The target is an intestinal-like fatty acid-binding protein from sea stars (Asteroidea).

Target sequence: MPANFSGKWVSGASEGWDKFLGKFGVPVEKFPADIVVTEEIAQSGDAINIKTSNNKDDKVKQVTINVGQNFKDTIGGGKELEFTTAWQGDKLVMTGIDGKGSVTRELSGGNMLVTFTHEGVVAKSTYNKA

Starting minibinder sequence: MSEEEVFEELEERVRDAREVVRMLASAGLFTEEVAEEFERALDFLEFLISQRPSESVLEEEIAKQREEEMRIFRQIREILRKVRRR

The predicted pose of the binder on its target:
Amino acid sequence: MPANFSGKWVSGASEGWDKFLGKFGVPVEKFPADIVVTEEIAQSGDAINIKTSNNKDDKVKQVTINVGQNFKDTIGGGKELEFTTAWQGDKLVMTGIDGKGSVTRELSGGNMLVTFTHEGVVAKSTYNKA
Amino acid sequence: MSEEEVFEELEERVRDAREVVRMLASAGLFTEEVAEEFERALDFLEFLISQRPSESVLEEEIAKQREEEMRIFRQIREILRKVRRR
């Protein structure tokens, strides 16, 4: 019953980033308006492998999320985030360990909607299948 | 709000900003270089706040920063002004 996110996804429409960044003191003008993020996802049941890249550098990050287990995302410079992970119906819900932030993924109309929240403030990115 | 409560709020604001920066880096929306720049600024603020400086010292040190690049410096200053005792 859970969604299958397998495919190549390229970021398109987004919303809410100006309020999201402004709330937390991150300059909106530093958010690259022309950034394009590509996610190549290979999912087998609860195991989800994601290769992420963008058009602003040459780095490719590859992680595996095992839904139901905590996911520790390493983000360069020895920095990391940790999430609990669970299915909520068709949604993959990743919640920060401190309960403040979350990243969710869901399929909608042939696209993948990725929603970011922190302390009730929301931003969304729509990914189109390549 | 007591003086200690103000510093605890400032510490929480820095923690929130750090988490948001890391979420953006995790999602590929910030390059590693951009994320590291913000992390350094947040490290500076965290250290400064940990010293429990006087309001004048805090304002002086924050004013030295390039405010157009880090809106959290403005938020810190505004919080301090709103809860300030003369």

All structures and binding effects described here are computed, and none has been measured.

## Design 1: Glu19Arg

The starting binder is our first reference for comparison. Its Glu19, in helix 1, packs against and hydrogen-bonds to target His118, but lies near the like-charged Asp98.

Introducing Glu19Arg lowers predicted affinity. Arginine forms a salt bridge with target Asp98, yet gives up the hydrogen bond and approaches target Lys100, which loses its salt bridge to binder Asp16. The swap seems to trade one repulsion for another, so check every charged neighbor before reversing a charge.

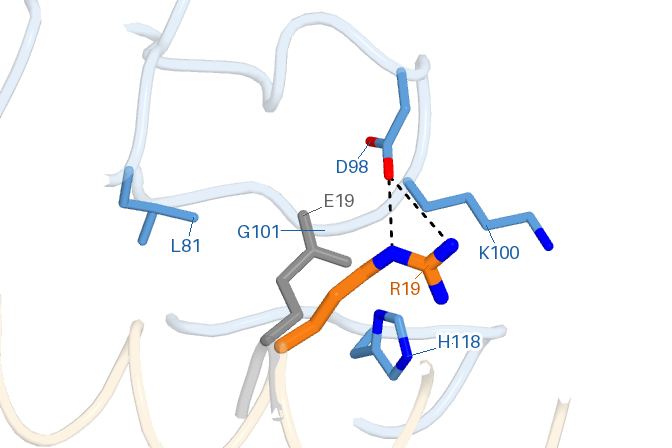
Glu19Arg, with the old side chain gray, the new one orange, and target residues including Asp98, Lys100 and His118 blue. Dashes in these pictures mark polar contacts in a single prediction; only those that persist from model to model count as bonds in the text.

## Design 2: Glu69Arg

Binder Glu69 sits in a loop and rests against target Lys30.

Predicted affinity after Glu69Arg is about the same, so the reference stays. Arginine finds no lasting partner on the target, which suggests that the Lys30 contact is dispensable.

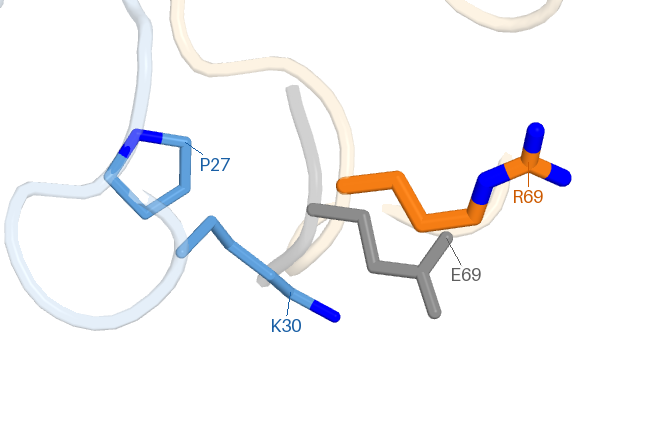
Glu69Arg beside target Pro27 and Lys30.

## Design 3: Glu69Leu

The same glutamate beside target Lys30 now becomes a hydrophobic leucine.

Glu69Leu reads as a probable loss in modelled affinity. Leucine also makes no stable contact, and nearby binder Arg71 and Ile72 lose contacts with target Gly25. Binder Arg22 loses its hydrogen bond to target Glu80 as well. Since arginine is tolerated, this loop may need a polar residue to keep the following helix in place.

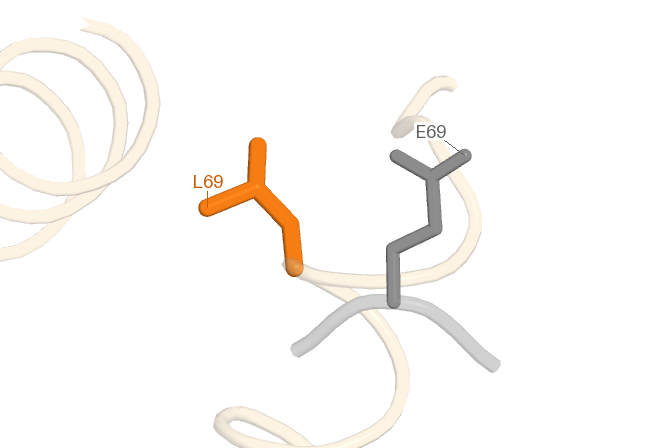
Glu69Leu, with the old binder laid onto the new pose and no target residue close enough to draw.

## Design 4: Phe30Tyr

Phe30, in a binder loop, lies against target Val26 and Phe31. Tyrosine adds a hydroxyl to its ring.

The bottom line on Phe30Tyr is that predicted binding is essentially unaffected. Tyrosine keeps Val26 but loses Phe31. Binder Val20 and Val21 gain contact with target Val26 as binder Phe38 loses it, so the changes may simply cancel.

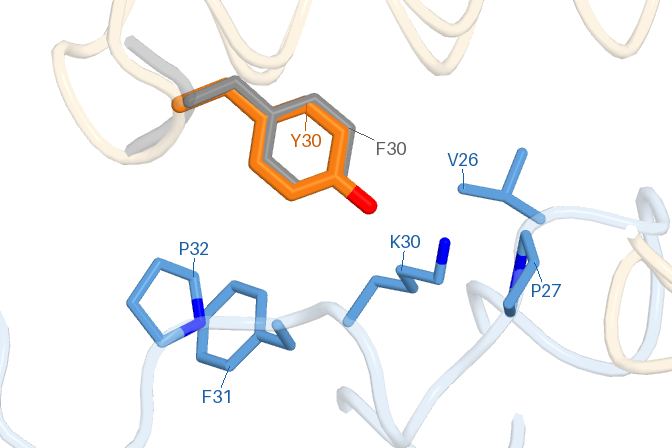
Phe30Tyr among target Val26, Pro27, Lys30 and Phe31.

## Design 5: Arg71Val

In binder helix 4, Arg71 touches target Gly25 and Pro27, shares a backbone hydrogen bond with Gly25, and forms a salt bridge with Glu29.

For Arg71Val, the computed call is binding on a par with the reference. Valine retains the packing without either polar interaction. The salt bridge apparently adds little, as is common where water competes for the charges.

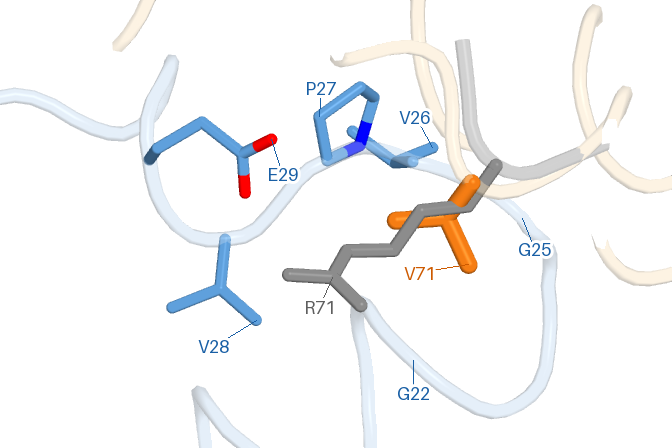
Arg71Val near target Gly25, Pro27 and Glu29.

## Design 6: Glu32Asn

Glu32, in binder helix 2, forms a salt bridge with target Lys59. Asparagine is shorter and neutral.

Looking at Glu32Asn, the prediction is that it does little to binding. Asparagine only grazes target Asp57, Lys59 and Gly76, so this charge pair also appears expendable.

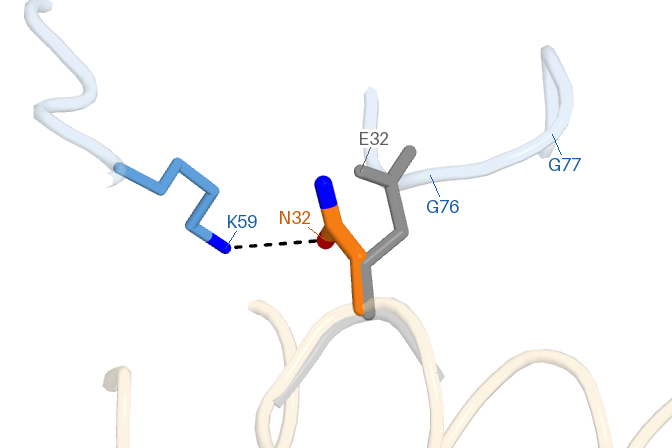
Glu32Asn near target Lys59, Gly76 and Gly77.

## Design 7: Arg71Asp

This swap reverses the charge of binder Arg71, which pairs with target Glu29 and lies on Gly25 and Pro27.

Introducing Arg71Asp leaves predicted affinity roughly unchanged. Aspartate keeps only the packing against Gly25. With positive, hydrophobic and negative residues faring alike, the side chain here probably matters little.

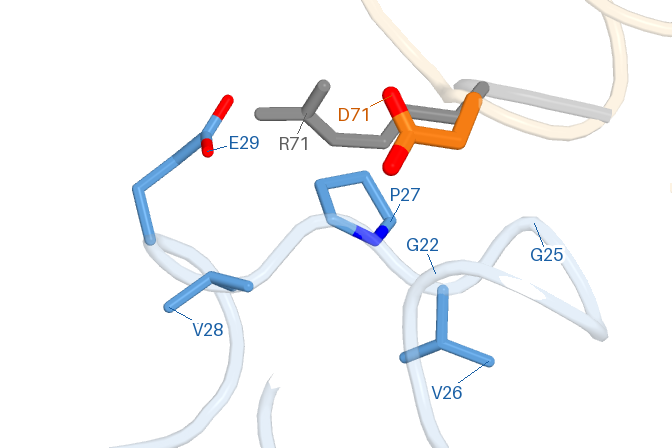
Arg71Asp near target Gly25, Pro27 and Glu29.

## Design 8: Val20Asn

Val20, in binder helix 1, nestles against target Phe20, Phe24 and His118. Asparagine is similar in size but polar.

Predicted affinity after Val20Asn is sharply reduced. No reliable bound arrangement emerges, so there are no new contacts to interpret. A likely cause is the cost of taking an amide out of water and placing it among aromatic rings.

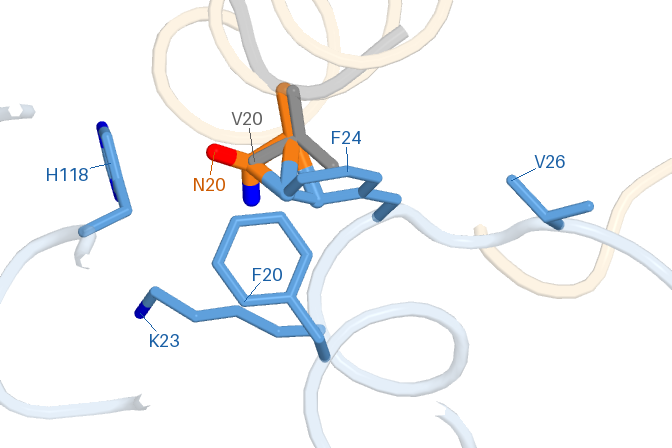
Val20Asn with target Phe20, Phe24, Val26 and His118.

## Design 9: Met23Ile

One helical turn along, binder Met23 contacts target Leu81 and Phe116.

Met23Ile probably makes no real difference to modelled affinity. Isoleucine reaches both partners. Elsewhere, binder Leu29 gains contact with target Phe116, while binder Glu39 and Gln75 give up contacts. This patch seems to accept hydrophobic side chains of different shapes.

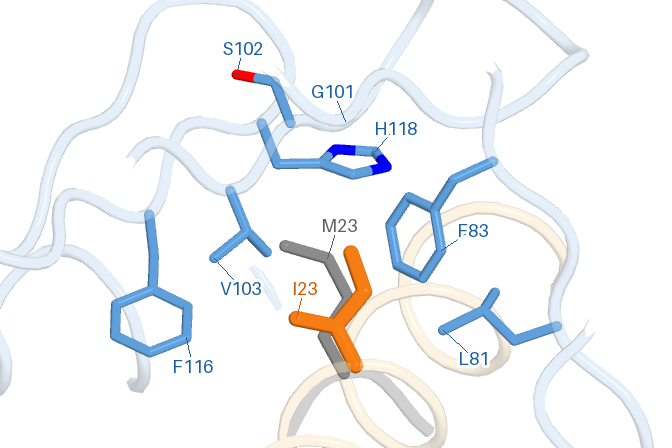
Met23Ile facing target Leu81, Phe116 and His118.

## Design 10: Asp16Thr

Asp16, in binder helix 1, touches target Phe24 and His118 and forms a salt bridge with Lys100.

The bottom line on Asp16Thr is poorer predicted binding. Threonine retains only Phe24. Farther along the helix, binder Arg22 loses its hydrogen bond to target Glu80, and binder Met23 leaves target Leu81. Threonine branches close to the backbone and suits helices poorly, so it may disturb how this one sits.

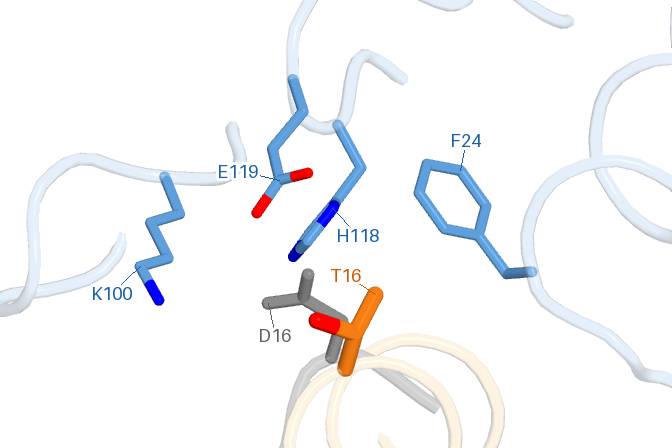
Asp16Thr beside target Phe24, Lys100 and His118.

## Design 11: Asp16Ala

The same aspartate, with its contacts to target Phe24, His118 and Lys100, is now trimmed to alanine.

For Asp16Ala, the computed call is no clear change from the reference. Alanine also keeps only Phe24, but without the losses elsewhere. The missing salt bridge alone is therefore unlikely to explain the threonine result; alanine's small size and preference for helices may make the difference.

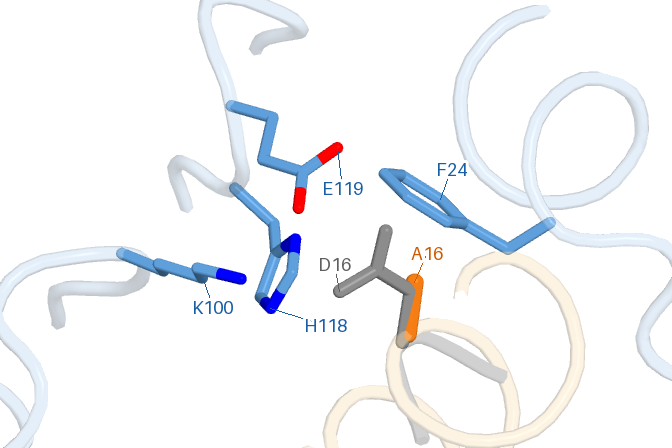
Asp16Ala beside target Phe24, Lys100 and His118.

## Design 12: Ile72Thr

Ile72, in binder helix 4, lies against target Gly25, and their backbones share a hydrogen bond.

A look at Ile72Thr gives a prediction of reduced binding. Threonine hydrogen-bonds to the Gly25 backbone, but neither it nor binder Arg71 packs there any longer. Binder Gln75 picks up Gly25 and loses its bond to target Lys23. The larger, nonpolar isoleucine may cover this target loop better.

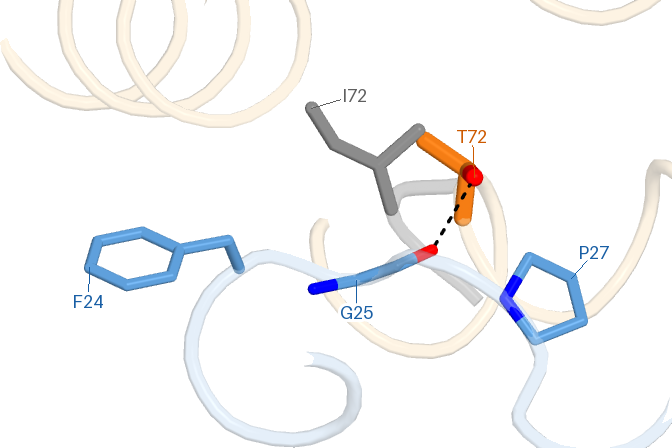
Ile72Thr next to target Phe24, Gly25 and Pro27.

## Design 13: Glu39Tyr

Glu39, in binder helix 2, rests against target Lys79. The swap replaces its acid with an aromatic ring.

Introducing Glu39Tyr greatly decreases predicted affinity. Tyrosine touches target Gly76 and hydrogen-bonds to its backbone, but binder Arg22 and Met23 lose their packing with target Ile75 and Leu81, respectively. The ring may shift helix 1 on the target, costing more than its own contacts repay.

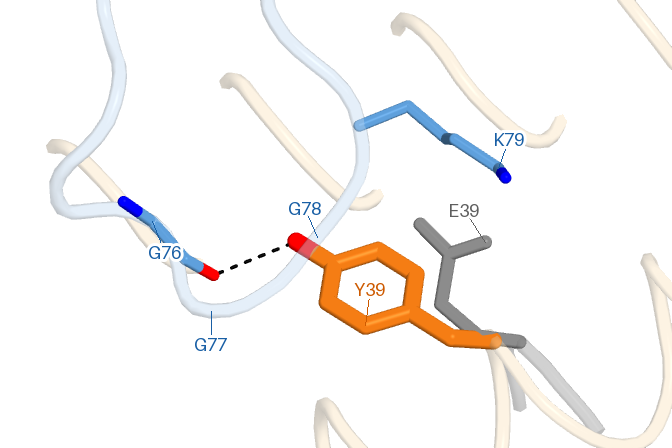
Glu39Tyr along target Gly76, Gly77, Gly78 and Lys79.

## Design 14: Val20Phe

Binder Val20, which sits against target Phe20, Phe24 and His118, now becomes aromatic itself.

Predicted affinity after Val20Phe is far lower, and again the binder cannot be placed with confidence. The ring is probably too large. Taken with the asparagine result, this suggests a site that selects for both compactness and nonpolar character.

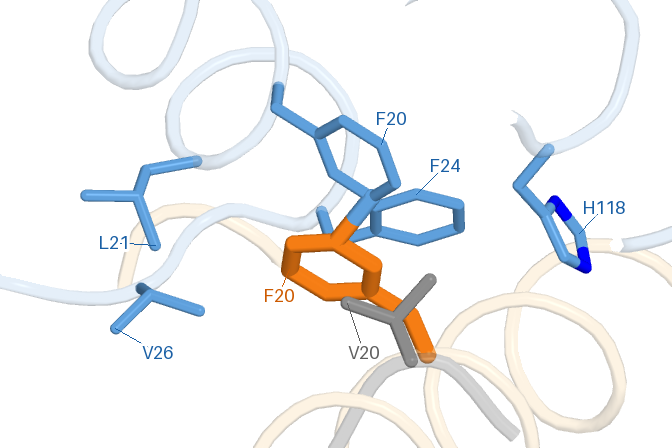
Val20Phe with target Phe20, Leu21, Phe24 and His118.

## Design 15: Phe38Leu

The reference is still the starting binder, whose Phe38, in helix 2, contacts target Val26, Pro27 and Lys30.

Phe38Leu reads as a probable gain in modelled affinity, and this design becomes the reference. Leucine keeps Pro27 and Lys30, while target Val26 now meets binder Val20 and Val21. The hydrogen bond to target His118 passes from binder Glu19 to Asp16. The smaller side chain may let the target loop settle against helix 1, though similar Val26 contacts bring no gain with Phe30Tyr, so they cannot be the whole explanation.

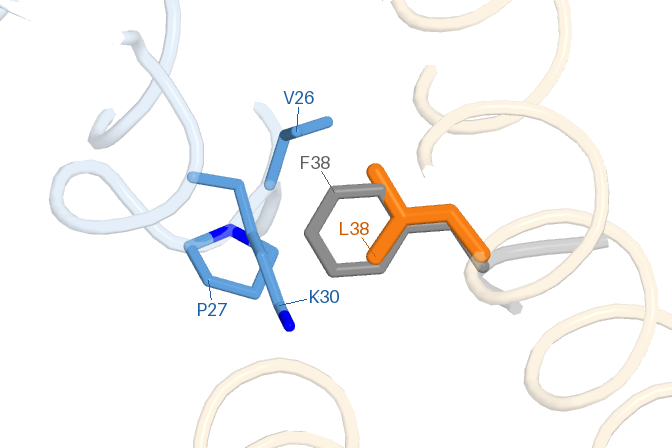
Phe38Leu against target Val26, Pro27 and Lys30.

## Design 16: Gly28Met

With Leu38 carried forward, this swap adds a side chain at binder Gly28, a loop residue that only brushes target Ile35, Val37 and Asn54.

The bottom line on Gly28Met is improved predicted binding, making this design the reference. Methionine lies against target Thr52, Ser53, Lys59 and Lys61, and its backbone hydrogen-bonds to Asn54, as glycine's does in the starting binder. Binder Leu24 gains target Phe20, although binder Arg22 loses its bond to target Glu80. The flexible side chain probably helps by covering unused surface, including the nonpolar stems of the lysines.

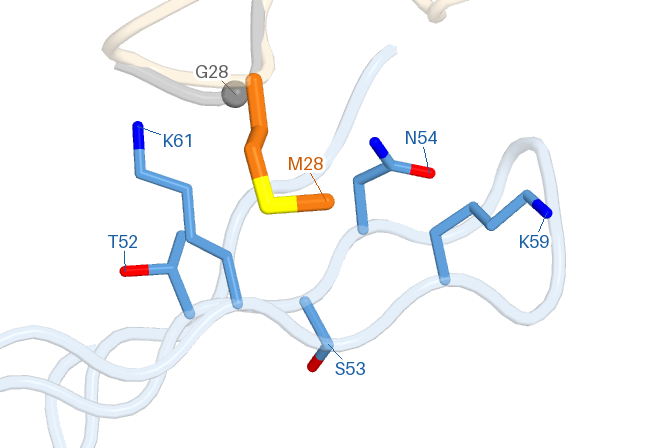
Gly28Met against target Thr52, Ser53, Asn54, Lys59 and Lys61.

## What this target wants

The best design is Gly28Met+Phe38Leu. It is predicted to bind better than the starting binder, and its interface is modelled with confidence.

Final sequence: MSEEEVFEELEERVRDAREVVRMLASAMLFTEEVAEELERALDFLEFLISQRPSESVLEEEIAKQREEEMRIFRQIREILRKVRRR

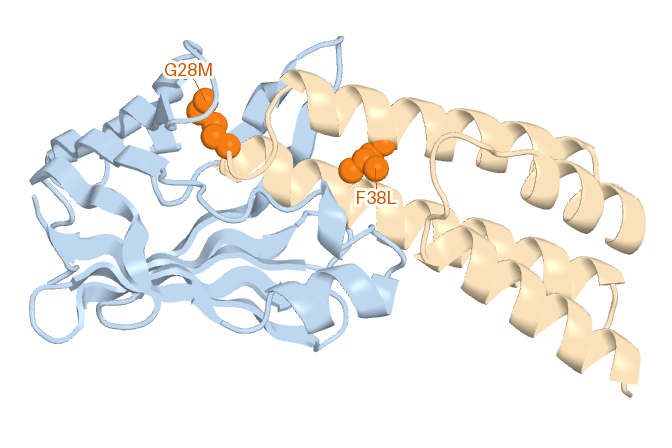
The final complex, with the target pale blue, the binder pale orange, and the Gly28Met+Phe38Leu side chains as orange spheres.

The predictions favor a hydrophobic center, where binder Val20, Met23, Leu24 and Leu29 meet target Trp17, Phe20, Phe24, Phe31, Leu81 and Phe116. Position 20 does best with compact, nonpolar valine, while position 23 accepts methionine or isoleucine. Positions 24 and 29 are untested.

Around that center, the predictions favor a long, flexible methionine at binder position 28, leucine over phenylalanine at 38, and isoleucine over threonine at 72. The salt bridges from positions 16, 32 and 71 each appear optional.

The swaps to avoid most are asparagine or phenylalanine at 20 and tyrosine at 39. Threonine at 16, arginine at 19 and leucine at 69 also weaken predicted binding. Overall, the models favor well-fitted nonpolar packing that leaves helix 1 seated on the target.